Q: The target is a DOMON-like domain-containing protein from Rhodocyclales, possibly a single domain of it.

Target sequence: MSDLPTLHPLQPHAALPALAGLKLAAGFTWQTDGGLRLHYRLQGALDGLRLPPPARPEQTDGLWQHTCCEAFITEGAGSAYHEFNLAPSGAWAAYRFTDYRQRDTAWQPAAAPHISCRRDEDSLWLVADLPAPLLPAAPATASRLGLTAVIESRAGERSYWALQHAAPQADFHLSASFTLPLNRP

Starting minibinder: MAEREYTFEEFVEIAAERMGGLSREEAEKYARELGEKRGIDLDRVPESELNRYLSLLFHEFMH

Computed backbone of the complex, before any changes:
């Protein structure tokens, strides 16, 4: 018997207009091989949203400028963290930071995530499999996870969704937003 | 009642202050690009738009 993941509501940031009738939730499950599966559910009237079309599942910069799911995983209790951008098109990006927004430009991901995305009339499910080599190398007892999304309307308005927002402007990189403990395996 | 407006230089200073790891010069470059890309007049930023424009700047240019 497989269990559904626990999904946590994502909150829209107050500084930007909320898209009417939209609800987001996200969560994770550990895989037996040490990988991490991320789950995002978007529920509401999807026909008013701008969703990227299917694309090659390759590393692509700039995904954050359009509808995109994101995850932030700390390297233990330290200041370093990784960001994953996971688009409904299947395109992705992965970055490492040594401290708040201090990009480590020499770092490259050791593996690629796999994204699957399924859309019904009133829901979109995005599942991203992060293989173990893609996760921060230190299996750390104090790692934390931030889950966020950018949702773009057809009119070009954007809303910014996170487990928790910690600033007057939308800023997904603040460590106070990484609210989920990510212990084990 | 008239709403406070920020000048371009004030907007850039706020962006640099709130966005750690970004120099004043980088904040200015991104603010100019934001204004050009979105057609936004960043010489006169209403207080009610400040956090929205900062959110756009952070998101579009800071990953």
């Amino acid at each position: 018997m497989s269990d559904l993941p626990t999904l946590h509501p994502l909150q829209p940031h107050a500084a930007l207009p909320a898209l009417a009738g939209l609800k987001l939730a996200a969560g994770f499950t550990w895989q037996t091989d040490g990988g991490l599966r991320l789950h995002y559910r978007l529920q509401g009237a999807l026909d008013g949203l701008r969703l990227p079309p299917p694309a090659r599942p390759e590393q692509t910069d700039g995904l954050w400028q359009h509808t995109c799911c994101e995850a932030f995983i700390t390297e233990g209790a330290g200041s370093a963290y990784h960001e994953f951008n996971l688009a409904p098109s299947g395109a992705w990006a992965a970055y490492r930071f040594t401290d708040y927004r201090q990009r480590d430009t020499a770092w490259q991901p050791a593996a690629a995530p796999h994204i699957s995305c399924r859309r019904d009339e009133d829901s979109l499910w995005l599942v991203a499999d992060l293989p173990a080599p893609l996760l921060p190398a230190a299996p750390a007892t104090a790692s934390r996870l931030g889950l966020t999304a950018v949702i773009e309307s057809r009119a070009g308005e954007r809303s910014y969704w996170a487990l928790q927002h910690a600033a007057p402007q939308a800023d997904f990189h603040l460590s106070a937003s990484f609210t989920l403990p990510l212990n084990r395996p | 009642m008239a709403e406070r407006e920020y000048t371009f230089e004030e907007f850039v200073e706020i962006a640099a202050e709130r966005m750690g790891g970004l120099s004043r010069e980088e904040a200015e470059k991104y603010a100019r690009e934001l204004g050009e890309k979105r057609g936004i007049d960043l010489d006169r930023v209403p207080e009610s738009e400040l956090n929205r424009y900062l959110s756009l700047l952070f998101h579009e240019f800071m990953h």

A: All structures and binding effects discussed here are computed predictions, not measurements.

Q: What happens with L54->F/E60->D? The binder's L54 rests against target Q169, while E60 forms a salt bridge with target R158 and backbone hydrogen bonds to W64 and Q65.

A: Predicted affinity decreases, and the starting design remains the reference. The mutant has no reliable docked structure. The shorter aspartate may fall short of R158, or phenylalanine may crowd Q169, but the effects cannot be separated.

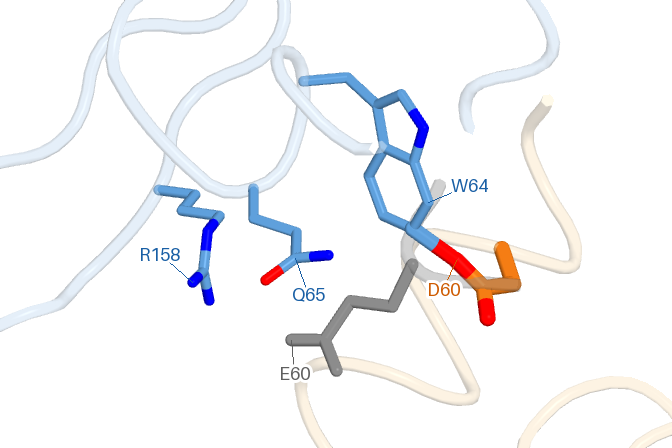
E60->D near target W64, Q65 and R158, with the old side chain in gray, the new one in orange and target residues in blue. Only one of the repeated predictions is pictured each time, with dashes for its possible hydrogen bonds; some don't hold up in repeat predictions, and the text doesn't count them.

Q: And G21->A/H63->W? Binder loop residue G21 grazes target Q102, and the C-terminal H63 lies against target W64 and hydrogen-bonds to E83.

A: The pair is computed to be unfavorable and is dropped. Its binding mode is uncertain. Tryptophan may be too bulky beside E83, or the loop may need glycine's flexibility.

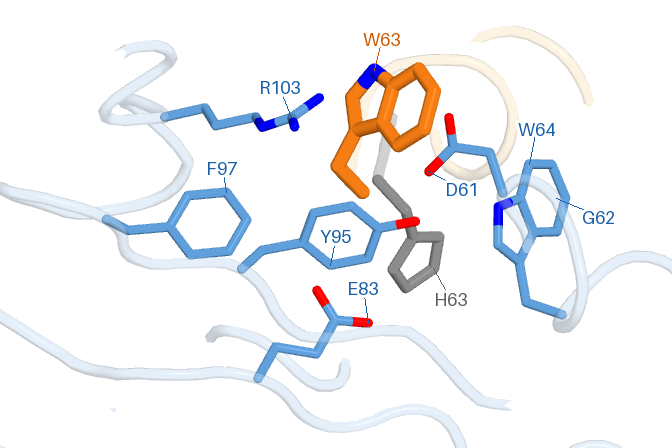
H63->W with target W64, E83, Y95 and F97.

Q: F58, in the binder's third helix, lies against target Q169 and D171. How does F58->W fare?

A: It is predicted to weaken binding, so F58 stays. No dependable placement emerges, which suggests the larger ring does not fit here.

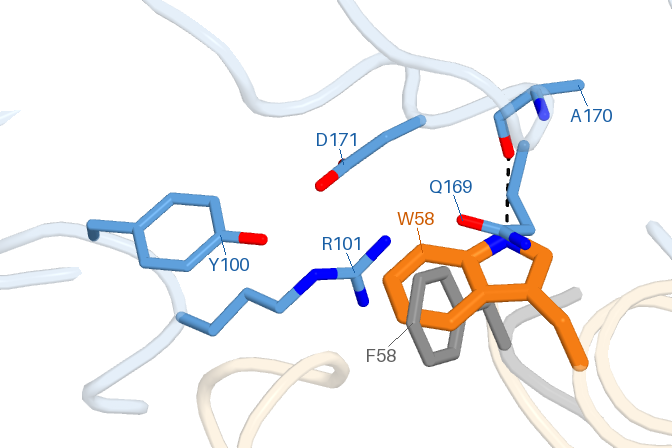
F58->W with target R101, Q169 and D171.

Q: What about H63->R, replacing the histidine that meets target W64 and E83?

A: Predicted affinity increases, and this mutant becomes the reference. Arginine keeps the W64 contact and forms salt bridges with target E70 and E83, although binder N51 loses touch with Q169. A long, positively charged side chain probably suits these acidic residues better than a mostly neutral histidine.

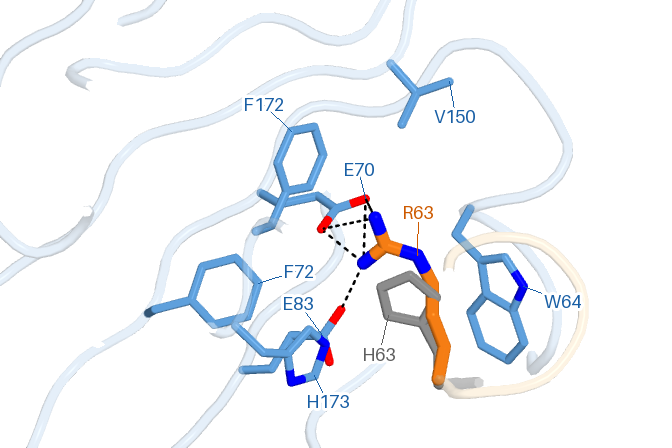
H63->R with target W64, E70 and E83.

Q: F61, in the binder's tail, has no lasting contact with the target. What does F61->Y do?

A: It is predicted to diminish binding sharply and is discarded. The complex is no longer modelled with confidence, and the contacts do not explain why one added hydroxyl costs so much.

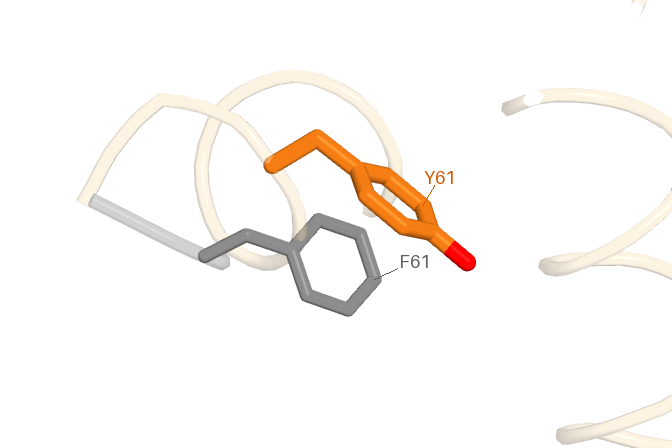
F61->Y, with no target residue near enough to be drawn.

Q: How about R18->G/L56->F? R18, in the binder's first helix, hydrogen-bonds to target Q169, and L56, in the third, brushes target L16 and Y160.

A: Predicted affinity decreases, leaving the reference unchanged. G18 makes no stable target contact, while F56 sits against L16. Glycine may loosen the helix, or the ring may fit less well than leucine.

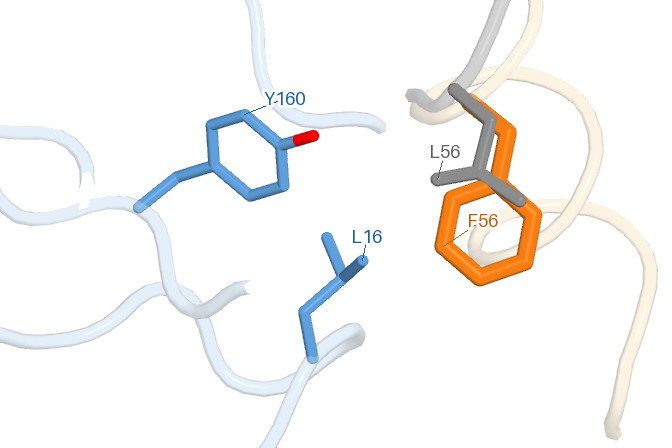
L56->F with target L16 and Y160.

Q: In the reference, binder R52 leans on target L16, and tail residue M62 has no persistent contact. What comes of R52->K/M62->P?

A: The pair is predicted to strengthen binding greatly and becomes the new reference. K52 keeps the L16 contact and adds a salt bridge with target E157, while P62 just reaches W64. The charge pair may help, and proline may stiffen the tail that presents R63, but neither mutation is tested alone.

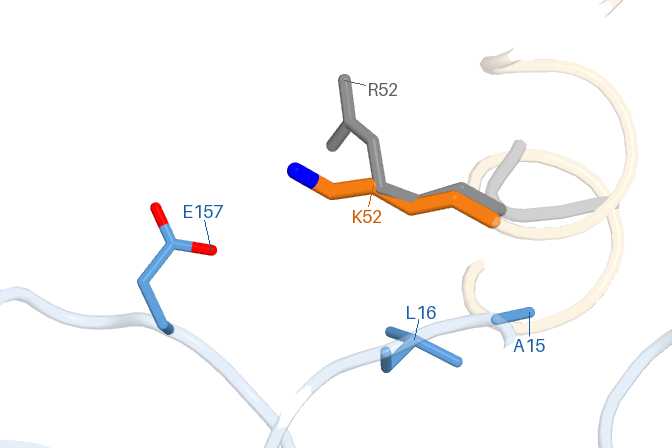
R52->K with target A15, L16 and E157.

Q: And N51->D/F58->N? Binder N51 touches target P168. F58 lies against Q169 and D171, and its backbone hydrogen-bonds to target R101.

A: This is computed to be unfavorable and is not kept. D51 still touches P168, and N58 hydrogen-bonds to R101 and the A170 backbone, but the ring's packing is gone and binder M19 loses its R101 contact. The polar bonds may not make up for that lost surface.

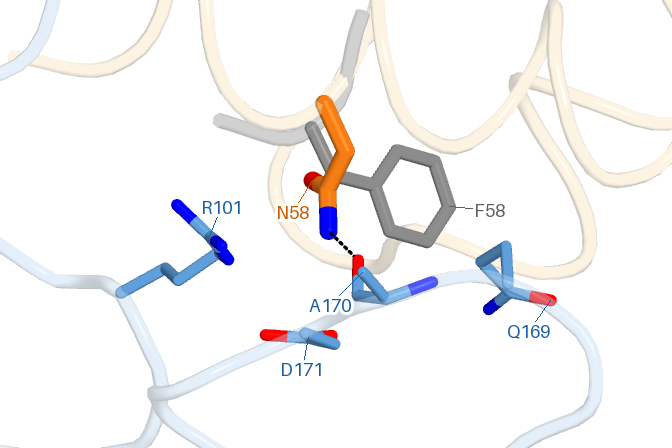
F58->N with target R101, Q169, A170 and D171.

Q: Binder L56 now nestles against target L16, R158 and Y160, and H59 against Y160 and F172. What does L56->N/H59->F give?

A: Predicted affinity decreases steeply, so the reference stands. The mutant cannot be placed reliably. A polar asparagine may suit the largely hydrophobic surface by L16 poorly, though this mutant alone cannot apportion the loss.

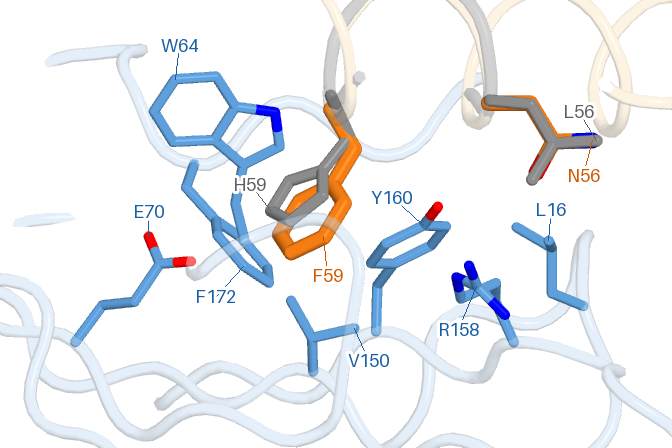
L56->N/H59->F laid onto the earlier design's pose, with target L16, R158, Y160 and F172.

Q: What of N51->W/R63->Y? Binder N51 meets target P168. R63 sits among target W64, Y95 and F97, salt-bridged to E83 but near the positive R101.

A: The pair is predicted to weaken binding severely and is set aside. W51 still meets P168. Y63 keeps the aromatic neighbors and hydrogen-bonds to target R103 and, through its backbone, H173. The salt bridge disappears, however, as do binder L54's contact with Q169 and S55's with Y160. Losing the charge is a plausible cause, though W51 may contribute.

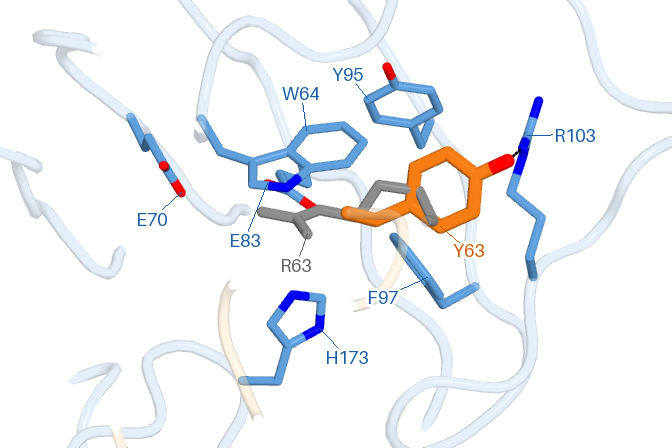
R63->Y with target W64, E83, Y95, F97, R103 and H173.

Q: How does E33->L/H59->F behave? E33, in the binder's second helix, has no regular target contact, and H59 touches target Y160 and F172.

A: It is predicted to boost binding and takes over as the reference. L33 makes no lasting contact either, but F59 fits among target W64, Y160, A170 and F172, with a backbone hydrogen bond to W64. The gain comes despite losing the K52 salt bridge and the Y160 contacts of binder S55 and L56. Phenylalanine probably fills this aromatic pocket better, though L33 could act indirectly. This also points to L56->N as the earlier liability.

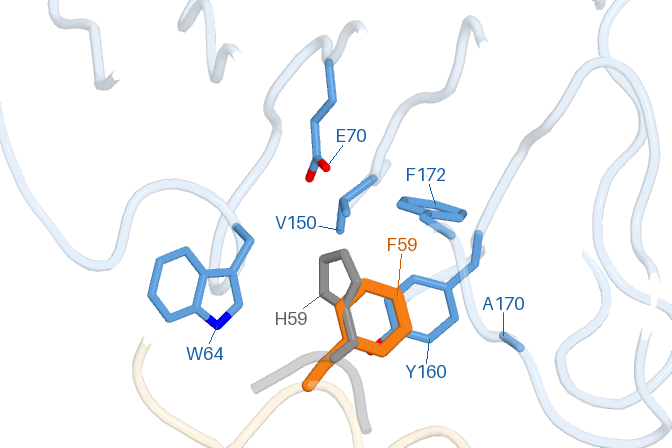
H59->F with target W64, V150, Y160, A170 and F172.

Q: And L56->P/R63->Y? Binder L56 rests on target L16. R63 contacts W64 and Y95, pairs with E83 and makes a backbone hydrogen bond to target R103.

A: This is computed to be strongly unfavorable and is not retained. No trustworthy binding mode remains. Proline probably disrupts the third helix, and tyrosine again removes the charge facing E83.

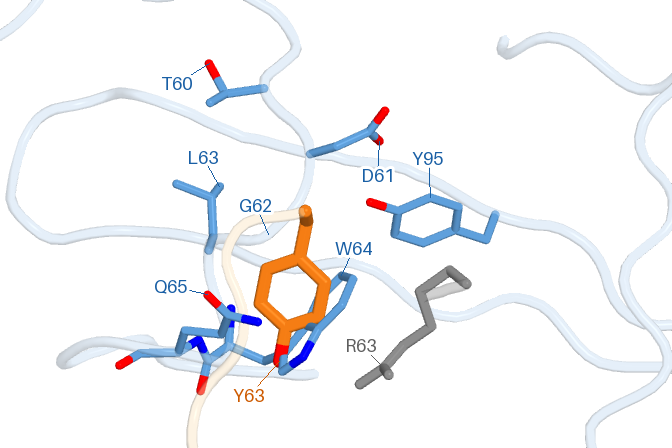
R63->Y laid onto the earlier design's pose, with target W64, Q65 and Y95.

Q: F59->H/R63->H restores both histidines, replacing the binder's ring among target W64, Y160, A170 and F172 and its salt bridge to E83. What follows?

A: Predicted affinity decreases, so F59 and R63 stay. H59 packs against only Y160 and A170, and H63 offers E83 a hydrogen bond instead of a charge pair. The salt bridge from binder K52 to target E157 returns, but apparently does not compensate.

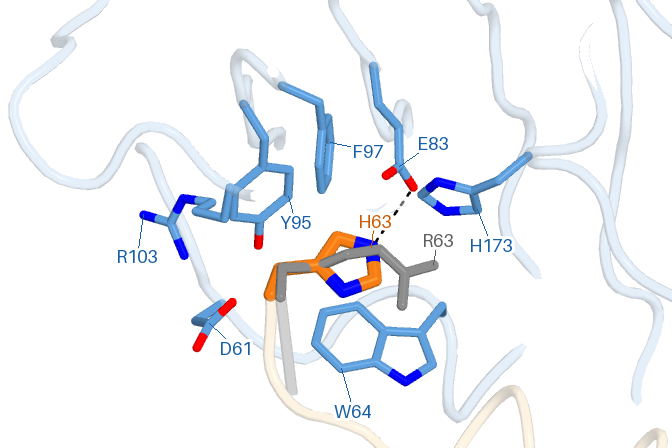
R63->H with target W64, E83, Y95 and R103.

Q: What about L56->I alone, at the binder residue resting on target L16?

A: The mutation is predicted to diminish binding and is left out. Isoleucine only skims L16, and although binder N51 regains Q169 and E60 pairs with R158, that is not enough. Shape seems to matter as well as hydrophobicity, since isoleucine branches closer to the backbone and suits helices less.

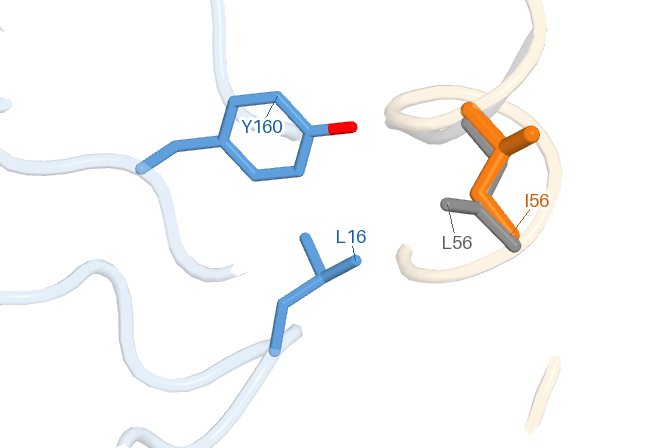
L56->I with target L16 and Y160.

Q: Binder R18 hydrogen-bonds to target Q169, and F61 now grazes W64. How does R18->L/F61->W do?

A: It is computed to be unfavorable, and the reference holds. L18 only brushes target Y100 and Q169, and W61 only brushes W64 and R101. The lost hydrogen bond or the extra bulk in the tail could be responsible.

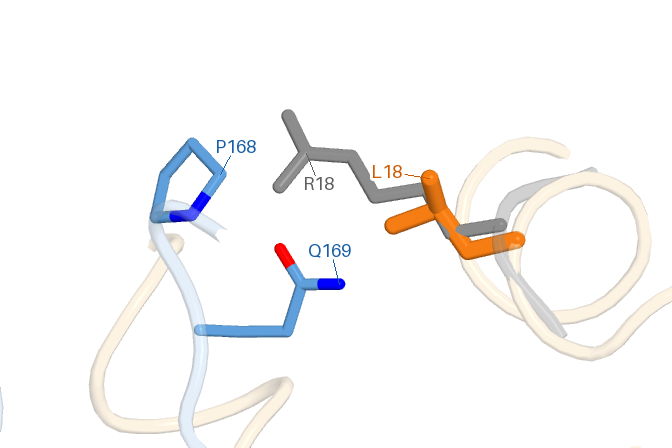
R18->L with target P168 and Q169.

Q: What if R18->A alone replaces that hydrogen-bond partner of target Q169?

A: Predicted affinity is essentially unchanged, and the reference keeps R18. Alanine makes only faint contact with Y100 and Q169, so the hydrogen bond seems dispensable. The earlier losses involving this position more likely reflect the accompanying mutations, or glycine's effect on the helix.

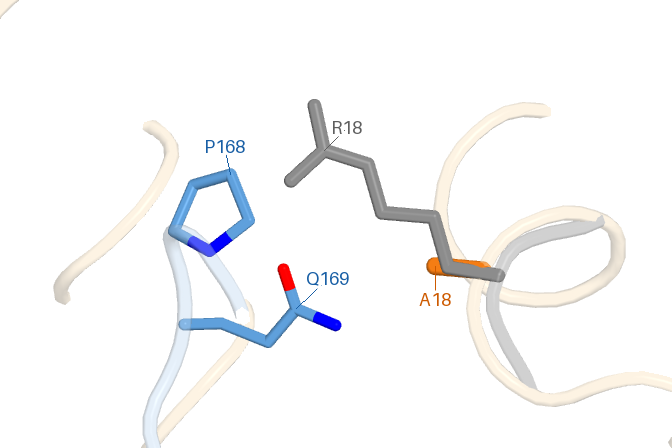
R18->A with target P168 and Q169.

Q: And R38->A/F59->Y? R38, in the binder's second helix, hydrogen-bonds to the backbone of target G156, near the like-charged R158. F59 occupies the pocket between W64, Y160, A170 and F172.

A: The pair is predicted to weaken binding and is not adopted. A38 has no stable target contact, while Y59 keeps the pocket contacts and adds a hydrogen bond to the F172 backbone. Burying a hydroxyl may cost more than it returns, or R38's bond may outweigh its repulsion.

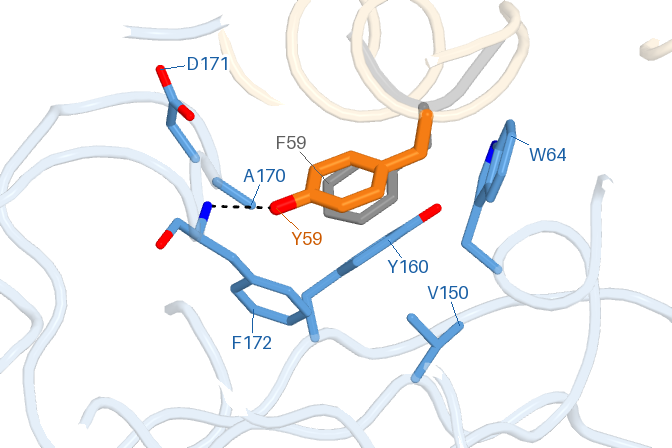
F59->Y with target W64, Y160, A170 and F172.

Q: Binder loop residue G20 lightly touches target Y100, as F61 does W64. What does G20->P/F61->L do?

A: Predicted affinity increases, and both mutations enter the reference. P20 settles against Y100, while L61 still only grazes W64. Proline may offer the tyrosine a nonpolar surface and steady the loop, although the smaller residue at 61 could also help.

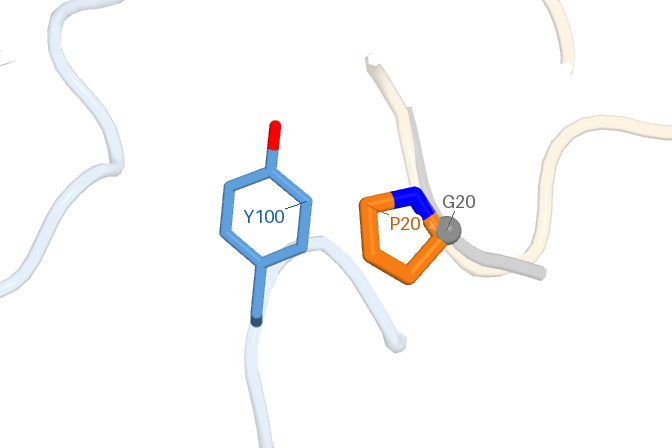
G20->P with target Y100.

Q: Which design is best overall?

A: That last mutant, carrying G20->P/E33->L/R52->K/H59->F/F61->L/M62->P/H63->R. Its interface is modelled with confidence, and it is predicted to bind far more strongly than the starting design.

Final sequence: MAEREYTFEEFVEIAAERMPGLSREEAEKYARLLGEKRGIDLDRVPESELNKYLSLLFFELPR

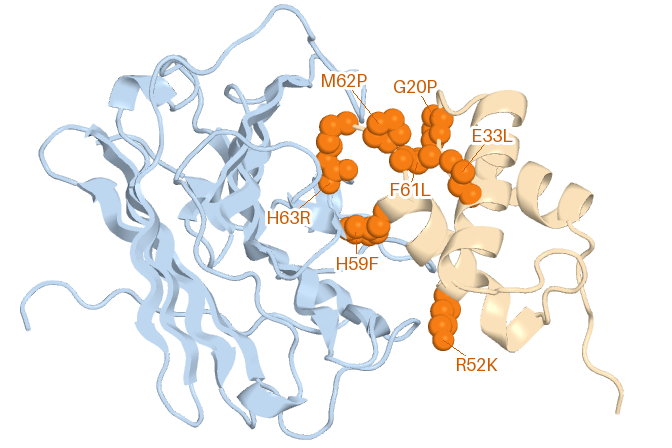
The final complex, with the target in pale blue, the binder in pale orange and side chains that differ from the start as orange spheres.

Q: What does this target want from a binder?

A: The predictions favor an interface carried by the binder's third helix and tail. The clearest preference is for arginine at 63, pairing with target E83 beside W64 and Y95. They also favor phenylalanine at 59, in the pocket lined by W64, V150, Y160, A170 and F172, leucine at 56 against L16 and Y160, and phenylalanine at 58 against Q169 and D171. Binder S55 adds a hydrogen bond to the A170 backbone, though it is never varied.

Proline at 20 against target Y100, lysine at 52 against L16 and proline at 62 each belong to a favorable pair, as do the leucines at 33 and 61, so their separate value is unknown. Binder position 18 tolerates alanine.

The predictions argue against tryptophan at 58, tyrosine at 61 and isoleucine at 56. With less certainty, since these changes come in pairs, they disfavor aromatic residues at 63, asparagine or proline at 56, and giving up close nonpolar packing or the E83 salt bridge for extra hydrogen bonds.